The target is a lytic transglycosylase domain-containing protein from Pseudomonadaceae.

Target sequence: MTLGLALLSSGTAAALNLKGTVWEEASNQTCKVDPRLLYAVALVESKSYAGKVVTPNPLALNISDVGHHPKNKAAAEKLLSEGLKRTNAIAVGVMQISIRWNGSRVNKPSDLLDLRKNVFVGSQILCEMVAGQNDLELAIGRYHTPNPKLEAVARNYGQNVIRVWRRLMLLSEAQG

Starting minibinder sequence: MSPNDPNRAAVRGNRVYIRLEIPSPESGGPAHFVPYKFYWDIEKGQLVEVDDEEFDEAMAEAEEERRR

Co-folded model of the target and the binder:
């Protein structure tokens, strides 16, 4: 009852552990980027509230710079389909993948409402931005703002992500 | 963890209390630039926003334990 499982869960387990999650899976399948960095990007891109709980949202949509958080996947698919009739300025899912710039990475836009696929594609993009770069603030910022003329915007985004990433590292150092 | 880091986390059972700023204009207010108070729920693997009283109590309890 109390003895074995309490000992298994105490003292040695990191409080934040992304092992076995889509974040670790995507990391391993791409450039071994820190899964916590992927989670940090996802929080910045798509966080939503359910009561007091805050998570990255697989169903988040941005359509022509207007954010949406549909109740369920069917509602998300409908909204995405309707938006695509009007524009390709749409960002989809947990890591807000741009249809305009990255839609060719999937067979169809609605594939990006699948958590595993979205995180994999987001990891591909992030890996491409950080590859060979020493200026990580700017490189991460290019995930959101690839336009080289908008360096200050990119750096602000990168700074926000790195701030979140550092806090997630602290959670990995804490042990429950 | 630095013993004097004002931003360090506080462990209380299955919860790790931490300040975390995530840009959030969605609540109808301006982008929020002050730290938000959360705990990480270890079992469920998710962030939960908490009020000042709960957060401050957890931080004070952890500080007391570190001095022992």
């Amino acid at each position: 009852m109390t003895l074995g499982l309490a000992l298994l869960s105490s003292g040695t387990a990191a409080a934040l552990n992304l092992k076995g999650t889509v974040w670790e899976e995507a990391s391993n399948q791409t450039c071994k980027v820190d899964p916590r960095l992927l989670y940090a990007v996802a929080l910045v891109e798509s966080k939503s509230y359910a009561g007091k709980v805050v998570t990255p949202n697989p169903l988040a949509l941005n359509i022509s710079d207007v954010g949406h958080h549909p109740k369920n996947k069917a509602a998300a698919e409908k909204l995405l389909s309707e938006g695509l009739k009007r524009t390709n300025a749409i960002a989809v899912g947990v890591m807000q993948i741009s249809i305009r710039w990255n839609g060719s990475r999937v067979n169809k836009p609605s594939d990006l409402l699948d958590l595993r696929k979205n995180v994999f594609v987001g990891s591909q993009i992030l890996c491409e931005m950080v590859a060979g770069q020493n200026d990580l603030e700017l490189a991460i910022g290019r995930y959101h703002t690839p336009n080289p003329k908008l360096e200050a915007v990119a750096r602000n985004y990168g700074q926000n992500v790195i701030r979140v990433w550092r806090r997630l590292m602290l959670l990995s150092e804490a042990q429950g | 963890m630095s013993p004097n880091d004002p931003n360090r986390a506080a462990v209380r059972g299955n919860r790790v209390y931490i300040r975390l700023e995530i840009p959030s204009p969605e609540s109808g207010g301006p982008a929020h630039f002050v730290p938000y108070k959360f705990y990480w729920d270890i079992e469920k693997g998710q962030l939960v926003e908490v009020d000042d009283e709960e957060f401050d109590e957890a931080m004070a309890e952890a500080e007391e334990e570190r001095r022992r």

All structures and outcomes described here are computed predictions, and none has been tested by experiment.

## Variant 1: L20Y

The predicted effect of L20Y is that binding gets much weaker than in the template, meaning the best design so far, here the starting sequence. Leu20, on the binder's second strand, rests against target Val164 and Arg167. With tyrosine there, the binder cannot be placed reliably on the target, which suggests too little room for a large ring with a polar tip. Leucine stays.

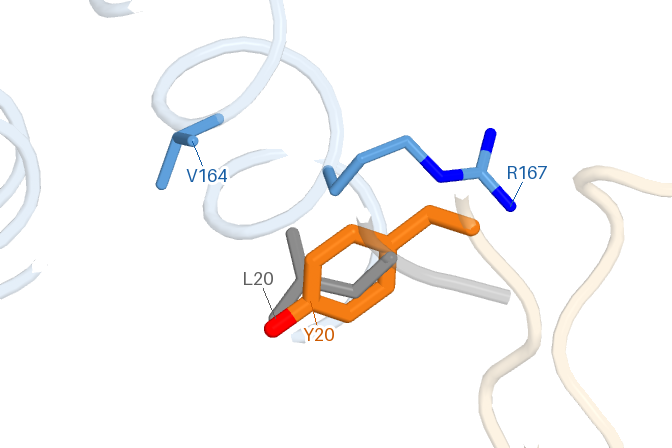
L20Y overlaid on the template's pose, with the old side chain in gray, the new one in orange, and target Val164 and Arg167 in blue. Throughout, dashed lines are the polar contacts of just the one model drawn; the text goes by what most predictions agree on, which may be fewer bonds.

## Variant 2: E21I

E21I is likely an improvement. On the second strand, Glu21 only grazes target Arg163 and Val164, and isoleucine likewise only grazes Val164. Next door, however, binder Ile22 gains contact with target Val44 and takes over from binder Pro23 a backbone hydrogen bond to target Lys47. Since β-branched residues favor strands, the benefit may come from a steadier local backbone. This variant becomes the template.

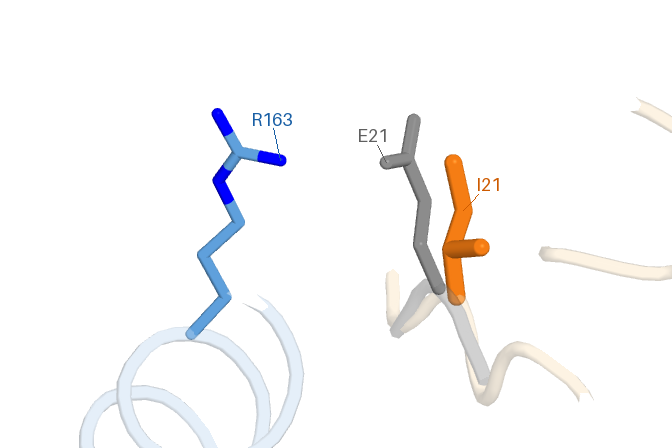
E21I beside target Arg163.

## Variant 3: I22L+Y36Q

The predicted affinity of I22L+Y36Q is higher than the template's. Tyr36, on the third strand, has no lasting contact with the target, whereas the amide of Gln36 hydrogen-bonds to target Tyr49. Leu22 still lies against target Lys47 but gives up isoleucine's contacts with Leu43 and Val44.

The binder also resettles: its Pro23 meets target Val44 and recovers the bond to Lys47, and its Pro25 reaches Tyr49, while contacts with target Asn160, Val164 and Leu170 lapse. Engaging Tyr49 plausibly helps, although neither mutation can be credited separately. Both are carried forward.

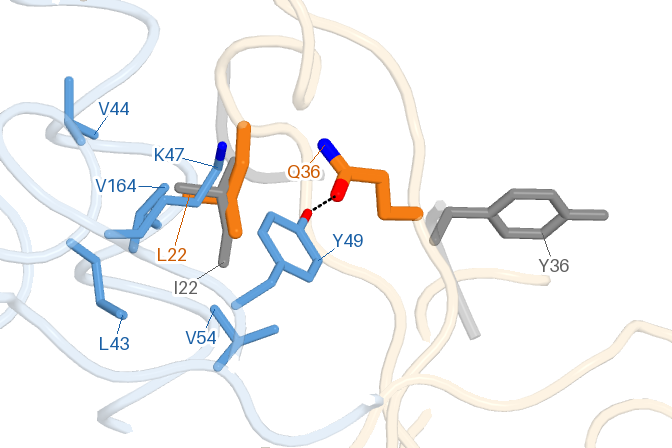
I22L+Y36Q among target Leu43, Val44, Lys47, Tyr49, Val54 and Val164.

## Variant 4: P23D

P23D yields a binder predicted to be far looser than the template. Pro23, on the second strand, sits against target Val44 and hydrogen-bonds through its backbone to Lys47. Aspartate trades these for a salt bridge with Lys47. In the following loop, binder Pro25 leaves target Tyr49, and binder Gly28 loses its backbone hydrogen bond to target Asn62. Proline's rigid ring may position this loop in a way that a charge pair cannot, and it is retained.

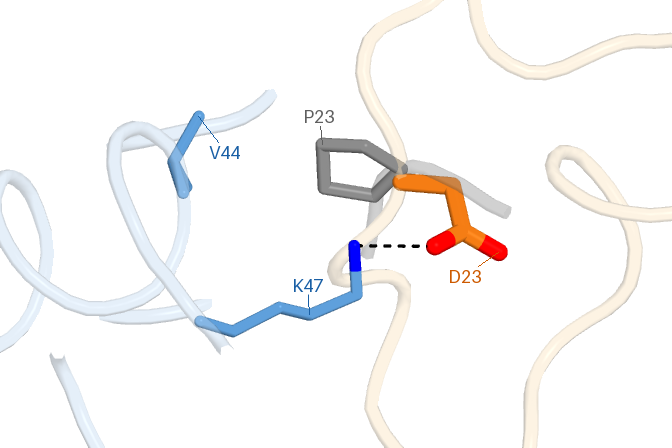
P23D with target Val44 and Lys47.

## Variant 5: M1G+I42L

M1G+I42L amounts to a large predicted setback. Both positions lie in binder loops, where Met1 brushes target Arg167 and Leu170 and Ile42 leans on target Ala15. The variant gives no dependable model of the complex, so contacts cannot show whether the lost methionine side chain or the altered branching at position 42 is responsible. Neither mutation is kept.

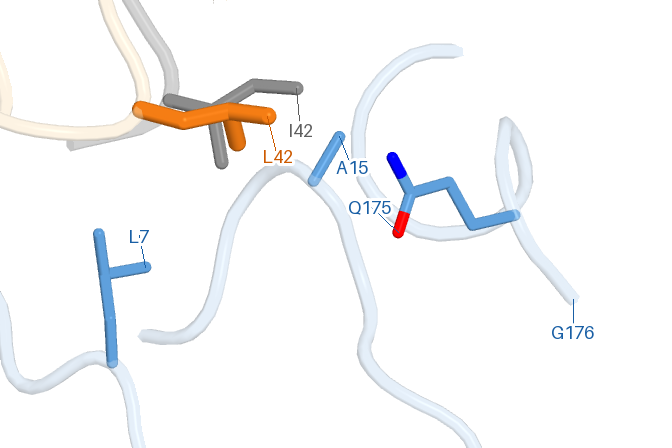
I42L with target Leu7, Ala15, Gln175 and Gly176.

## Variant 6: A9T+I18E

What A9T+I18E is expected to produce is much weaker binding. Loop residue 9 stays at the fringe of target Arg167. Ile18, on the second strand, lies against target Arg167 and Leu171, whereas glutamate abandons Leu171 and forms salt bridges with Arg163 and Arg167. The binder moves, and its Val16 comes away from target Leu171 and Ala174. Lost nonpolar contact probably outweighs the charge pairing, though A9T may contribute. The template stands.

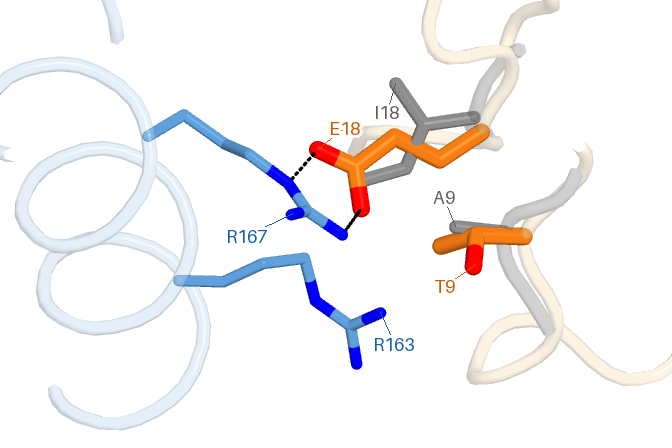
A9T+I18E near target Arg163 and Arg167, with the old binder overlaid on the new pose.

## Variant 7: I21V

The computed effect of I21V is that binding gets neither stronger nor weaker. Ile21 skims target Asn160, Arg163 and Val164, and the shorter valine settles against Arg163. Both residues are nonpolar and β-branched, consistent with the idea that strand preference matters more here than any particular contact. The template keeps isoleucine.

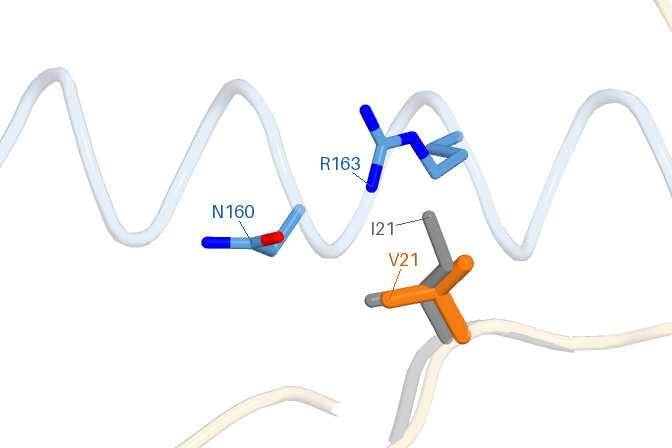
I21V beside target Asn160 and Arg163.

## Variant 8: I18A+I42L

I18A+I42L is likely a major setback. Alanine cannot span Ile18's site on target Arg167 and Leu171, and scarcely reaches the latter. Leu42 retains target Ala15 and adds Ala14, but binder Trp40 loses its hydrogen bond to the Ala15 backbone. A gap at position 18, a disturbance around position 42, or both could explain the loss. The pair is dropped.

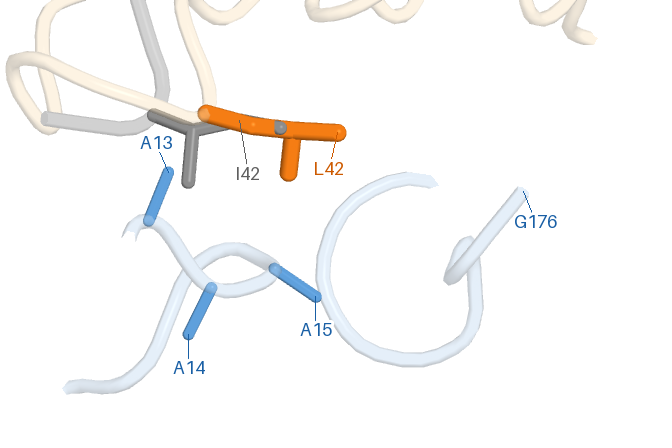
I42L with target Ala13, Ala14, Ala15 and Gly176.

## Variant 9: V48G

Compared with the template, V48G has a much lower modelled affinity. Val48, on the fourth strand, rests on target Lys52, while glycine makes only glancing contact with Lys52 and Val54. The binder changes position and loses its Gly28 bond to target Asn62. The flanking binder residues, Leu47 and Glu49, pair backbone to backbone with the target, and a flexible glycine between them may loosen that stretch. Valine remains.

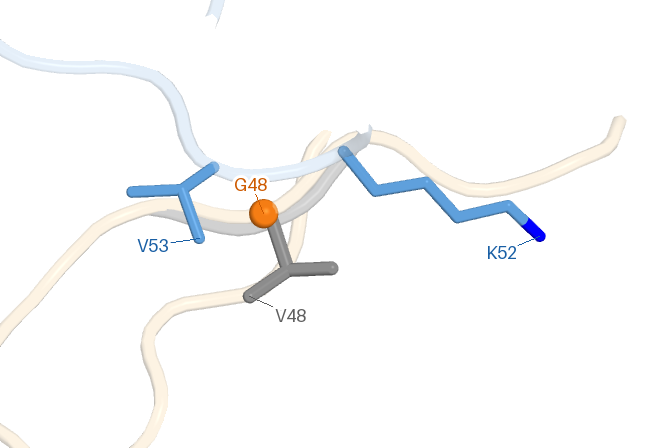
V48G beside target Lys52 and Val53.

## Variant 10: F33L

With F33L, the binder is expected to be looser than the template. Phe33, on the third strand, bridges target Val44 and Asn160, but leucine reaches only Asn160. The Gly28 bond to target Asn62 also disappears, and new contacts from binder Ile18 to target Leu170 and binder Leu22 to target Leu43 do not compensate. The aromatic ring's breadth appears useful here, and phenylalanine stays.

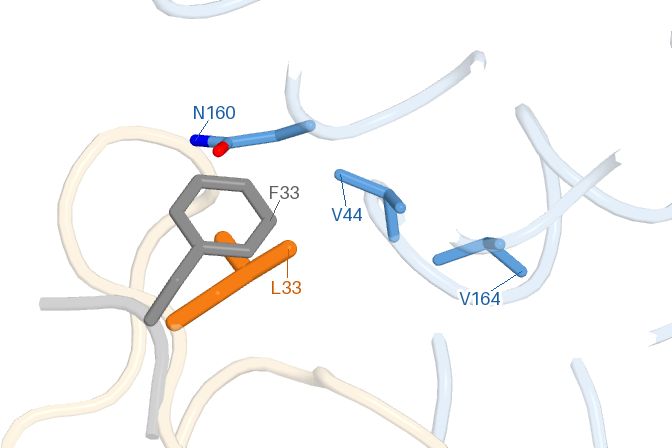
F33L with target Val44, Asn160 and Val164.

## Variant 11: I18D

The prediction for I18D is a large setback. Like glutamate before it, aspartate forms salt bridges with target Arg163 and Arg167 and gives up Leu171. The binder is displaced along with its second strand: Val16 leaves target Ala174, and Arg19 and Leu20 lose their hold on target Arg167. This single mutation supports the inference that position 18 needs a nonpolar side chain despite the nearby positive charges. It is not adopted.

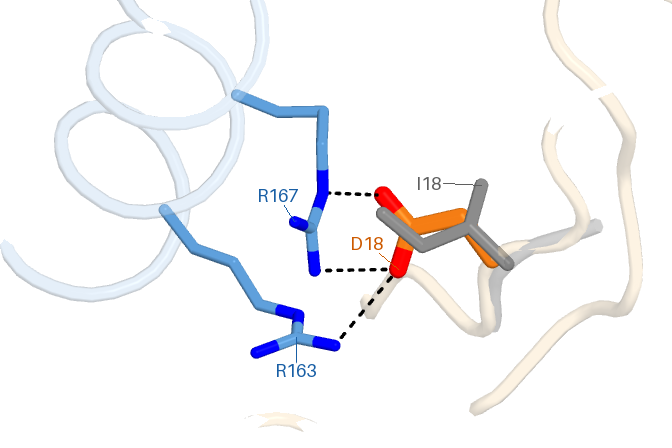
I18D near target Arg163 and Arg167, with the old binder overlaid on the new pose.

## Variant 12: P30T+F33N

P30T+F33N is predicted to produce weaker binding. Pro30, in a binder loop, nestles against the rings of target His144 and Tyr157, whereas threonine merely brushes Asn156. Asn33 keeps no stable contact in place of phenylalanine's with target Val44 and Asn160. Each mutation replaces a nonpolar ring with a small polar group, so both may cost surface contact, in unknown shares. The template is unchanged.

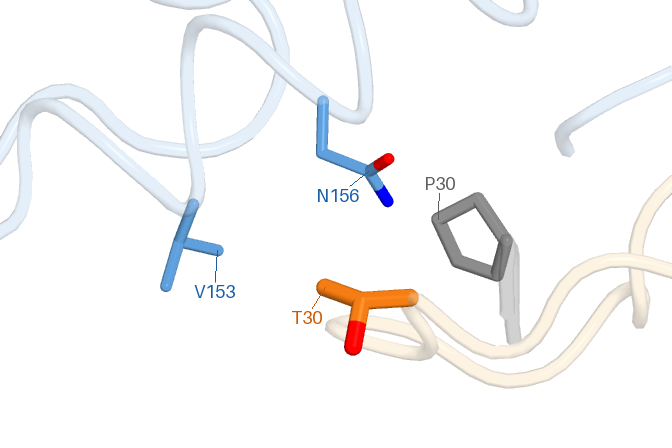
P30T near target Val153 and Asn156, with the old binder overlaid on the new pose.

## Variant 13: F38R+E49D

The effect of F38R+E49D is predicted to be much weaker binding. In the template, Phe38 on the third strand covers target Val54, and Glu49 on the fourth shares a backbone hydrogen bond with target Lys52. No trustworthy arrangement emerges for the variant. Arginine would bring charge to a nonpolar contact, and aspartate is generally a poor strand former, so either could be at fault. Both are discarded.

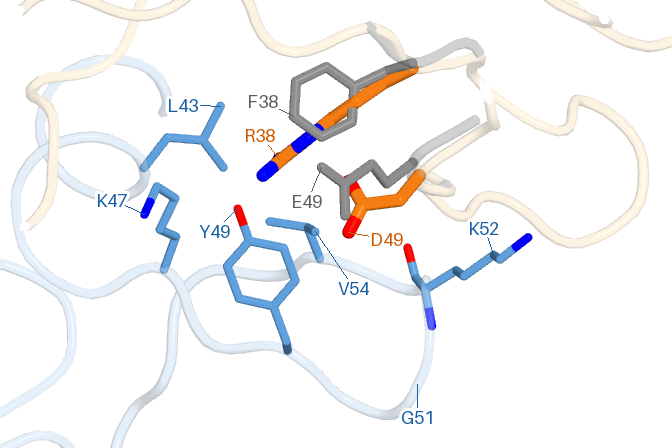
F38R+E49D overlaid on the template's pose, with target Leu43, Lys47, Tyr49, Gly51, Lys52 and Val54.

## Variant 14: R19Q+V48W

R19Q+V48W is likely a wash. Residue 19, on the second strand, bonds to target Arg167 through its backbone, which glutamine does as well as arginine. Trp48 preserves valine's contact with target Lys52 and extends to Val53. Nearby, binder Glu49 gains target Tyr49 while binder Leu47 loses target Leu43. Position 48 seems to accept bulk, at least in this pairing, but the template stays as it is.

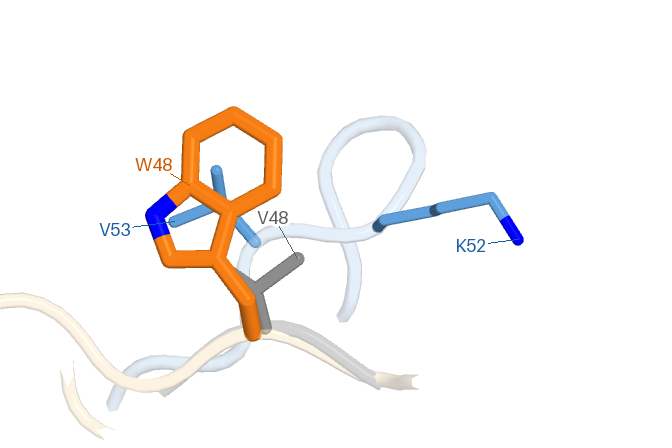
V48W beside target Lys52 and Val53.

## Variant 15: I18Y

The computed affinity of I18Y is far below the template's. Isoleucine fits against target Arg167 and Leu171, but with tyrosine the binder's placement is too uncertain to assign contacts. The long, flat side chain is presumably a poor match for this face of the target helix. Ile18 is retained.

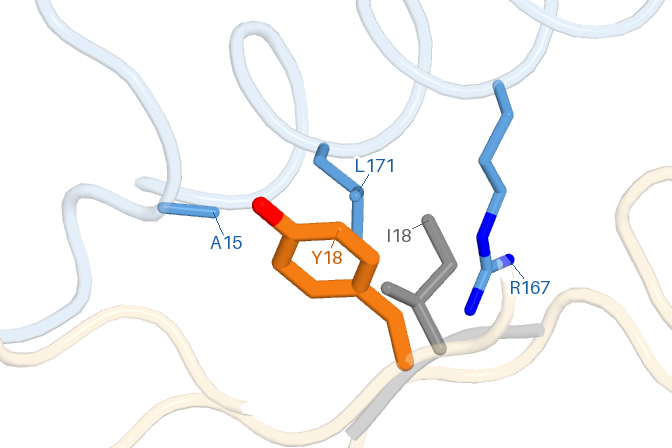
I18Y with target Ala15, Arg167 and Leu171.

## Variant 16: V16W+P30Y

V16W+P30Y is expected to leave the binder much looser than the template. On the second strand, Trp16 keeps valine's contact with target Leu171 but exchanges Ala174 for Ala15 and Gln175. Tyr30 keeps target His144, loses Tyr157, reaches Val44 and hydrogen-bonds to Glu45. The Gly28 bond to target Asn62 is lost. These contacts do not readily explain so large a decline, although crowding or a less rigid loop might. Neither mutation goes forward.

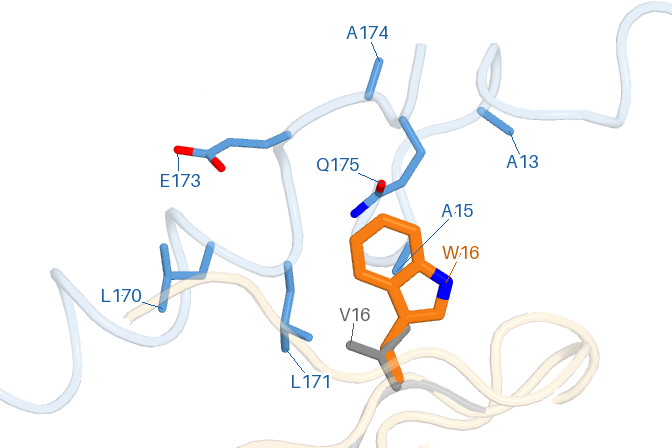
V16W among target residues including Ala15, Leu171, Ala174 and Gln175.

## Variant 17: V11R+I18Y

V11R+I18Y comes out as a severe predicted setback. Residue 11, on the first strand, remains peripheral, near target Ala174 to Gly176 as valine and near Ala13 as arginine. Tyr18 touches target Leu171 but loses isoleucine's contact with Arg167, and binder Val16 slips off target Ala174. Since I18Y fares poorly alone, it may well account for this result, and V11R offers no rescue. The template holds.

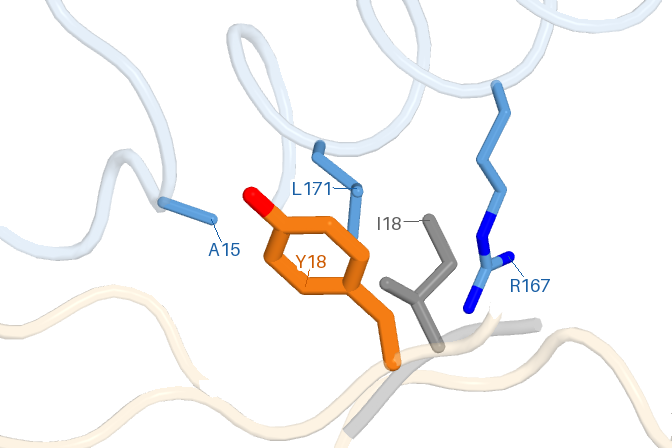
I18Y beside target Ala15, Arg167 and Leu171.

## Variant 18: A9P+G45Q

What A9P+G45Q is expected to produce is tighter binding. Ala9 hardly reaches target Arg167, whereas proline lies against Leu170 and may stiffen its own loop. Gly45, on the fourth strand, has no persistent target contact. Glutamine there extends along target Leu16 and Asn17 and hydrogen-bonds to the backbone of Ala15 and Asn17, a role suited to an amide that can both donate and accept. Binder Trp40 also gains contact with target Tyr39. Either mutation could supply the benefit, and both are kept.

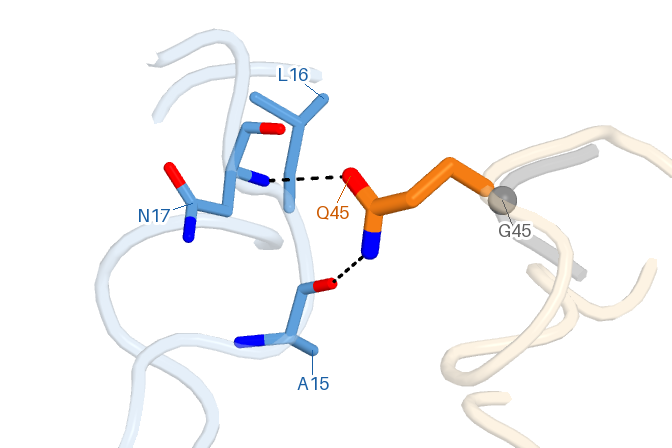
G45Q with target Ala15, Leu16 and Asn17.

## The resulting design

The best design overall is variant 18, which carries A9P+E21I+I22L+Y36Q+G45Q and is predicted to bind far better than the starting minibinder.

Final sequence: MSPNDPNRPAVRGNRVYIRLILPSPESGGPAHFVPQKFYWDIEKQQLVEVDDEEFDEAMAEAEEERRR

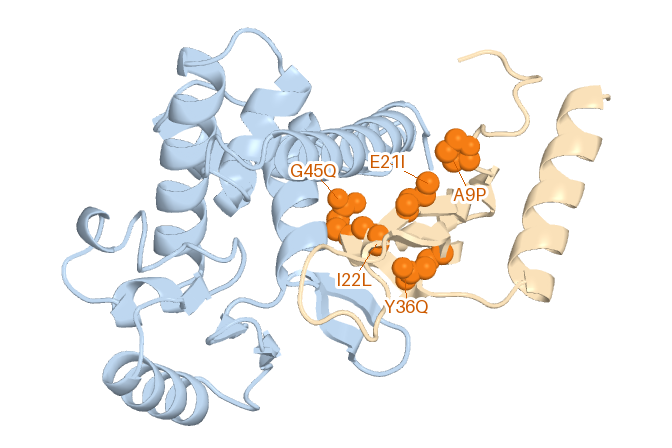
The whole final complex, with the target in pale blue, the binder in pale orange, and the side chains that differ from the start as orange spheres.

## What this target wants from a binder

Along the target's helical surface from Arg163 to Leu171, the predictions favor medium-sized aliphatic side chains on the binder's second strand: Val16, Ile18, Leu20 and Leu22. The evidence is firmest for Ile18 and Leu20. Tyrosine is best avoided at both, as are acidic residues at 18, even though they form salt bridges. Position 21 does well with either isoleucine or valine.

Further along the binder, the predictions favor rings: Pro23 and Phe33 against target Val44 and, on the evidence of paired mutations only, Pro30 against target His144 and Tyr157 and Phe38 against target Val54. Several poorer variants lose the backbone bond from binder Gly28 to target Asn62, so that loop's shape seems worth preserving.

On the fourth strand, the favored designs keep the backbone pairing of Leu47 and Glu49 with target Val54 and Lys52, with a strand-forming residue such as valine, rather than glycine, between them. Binder Trp40 and Ile42 cover target Ala15. Trp40 is never varied, and both variants with Leu42 fare poorly, though each has another mutation. Polar side chains appear most useful where they add hydrogen bonds from previously idle positions, as Gln36 does with target Tyr49 and Gln45 with the target backbone, each introduced alongside a second change. The predictions favor adding such bonds around the nonpolar contacts over trading those contacts for charge pairs.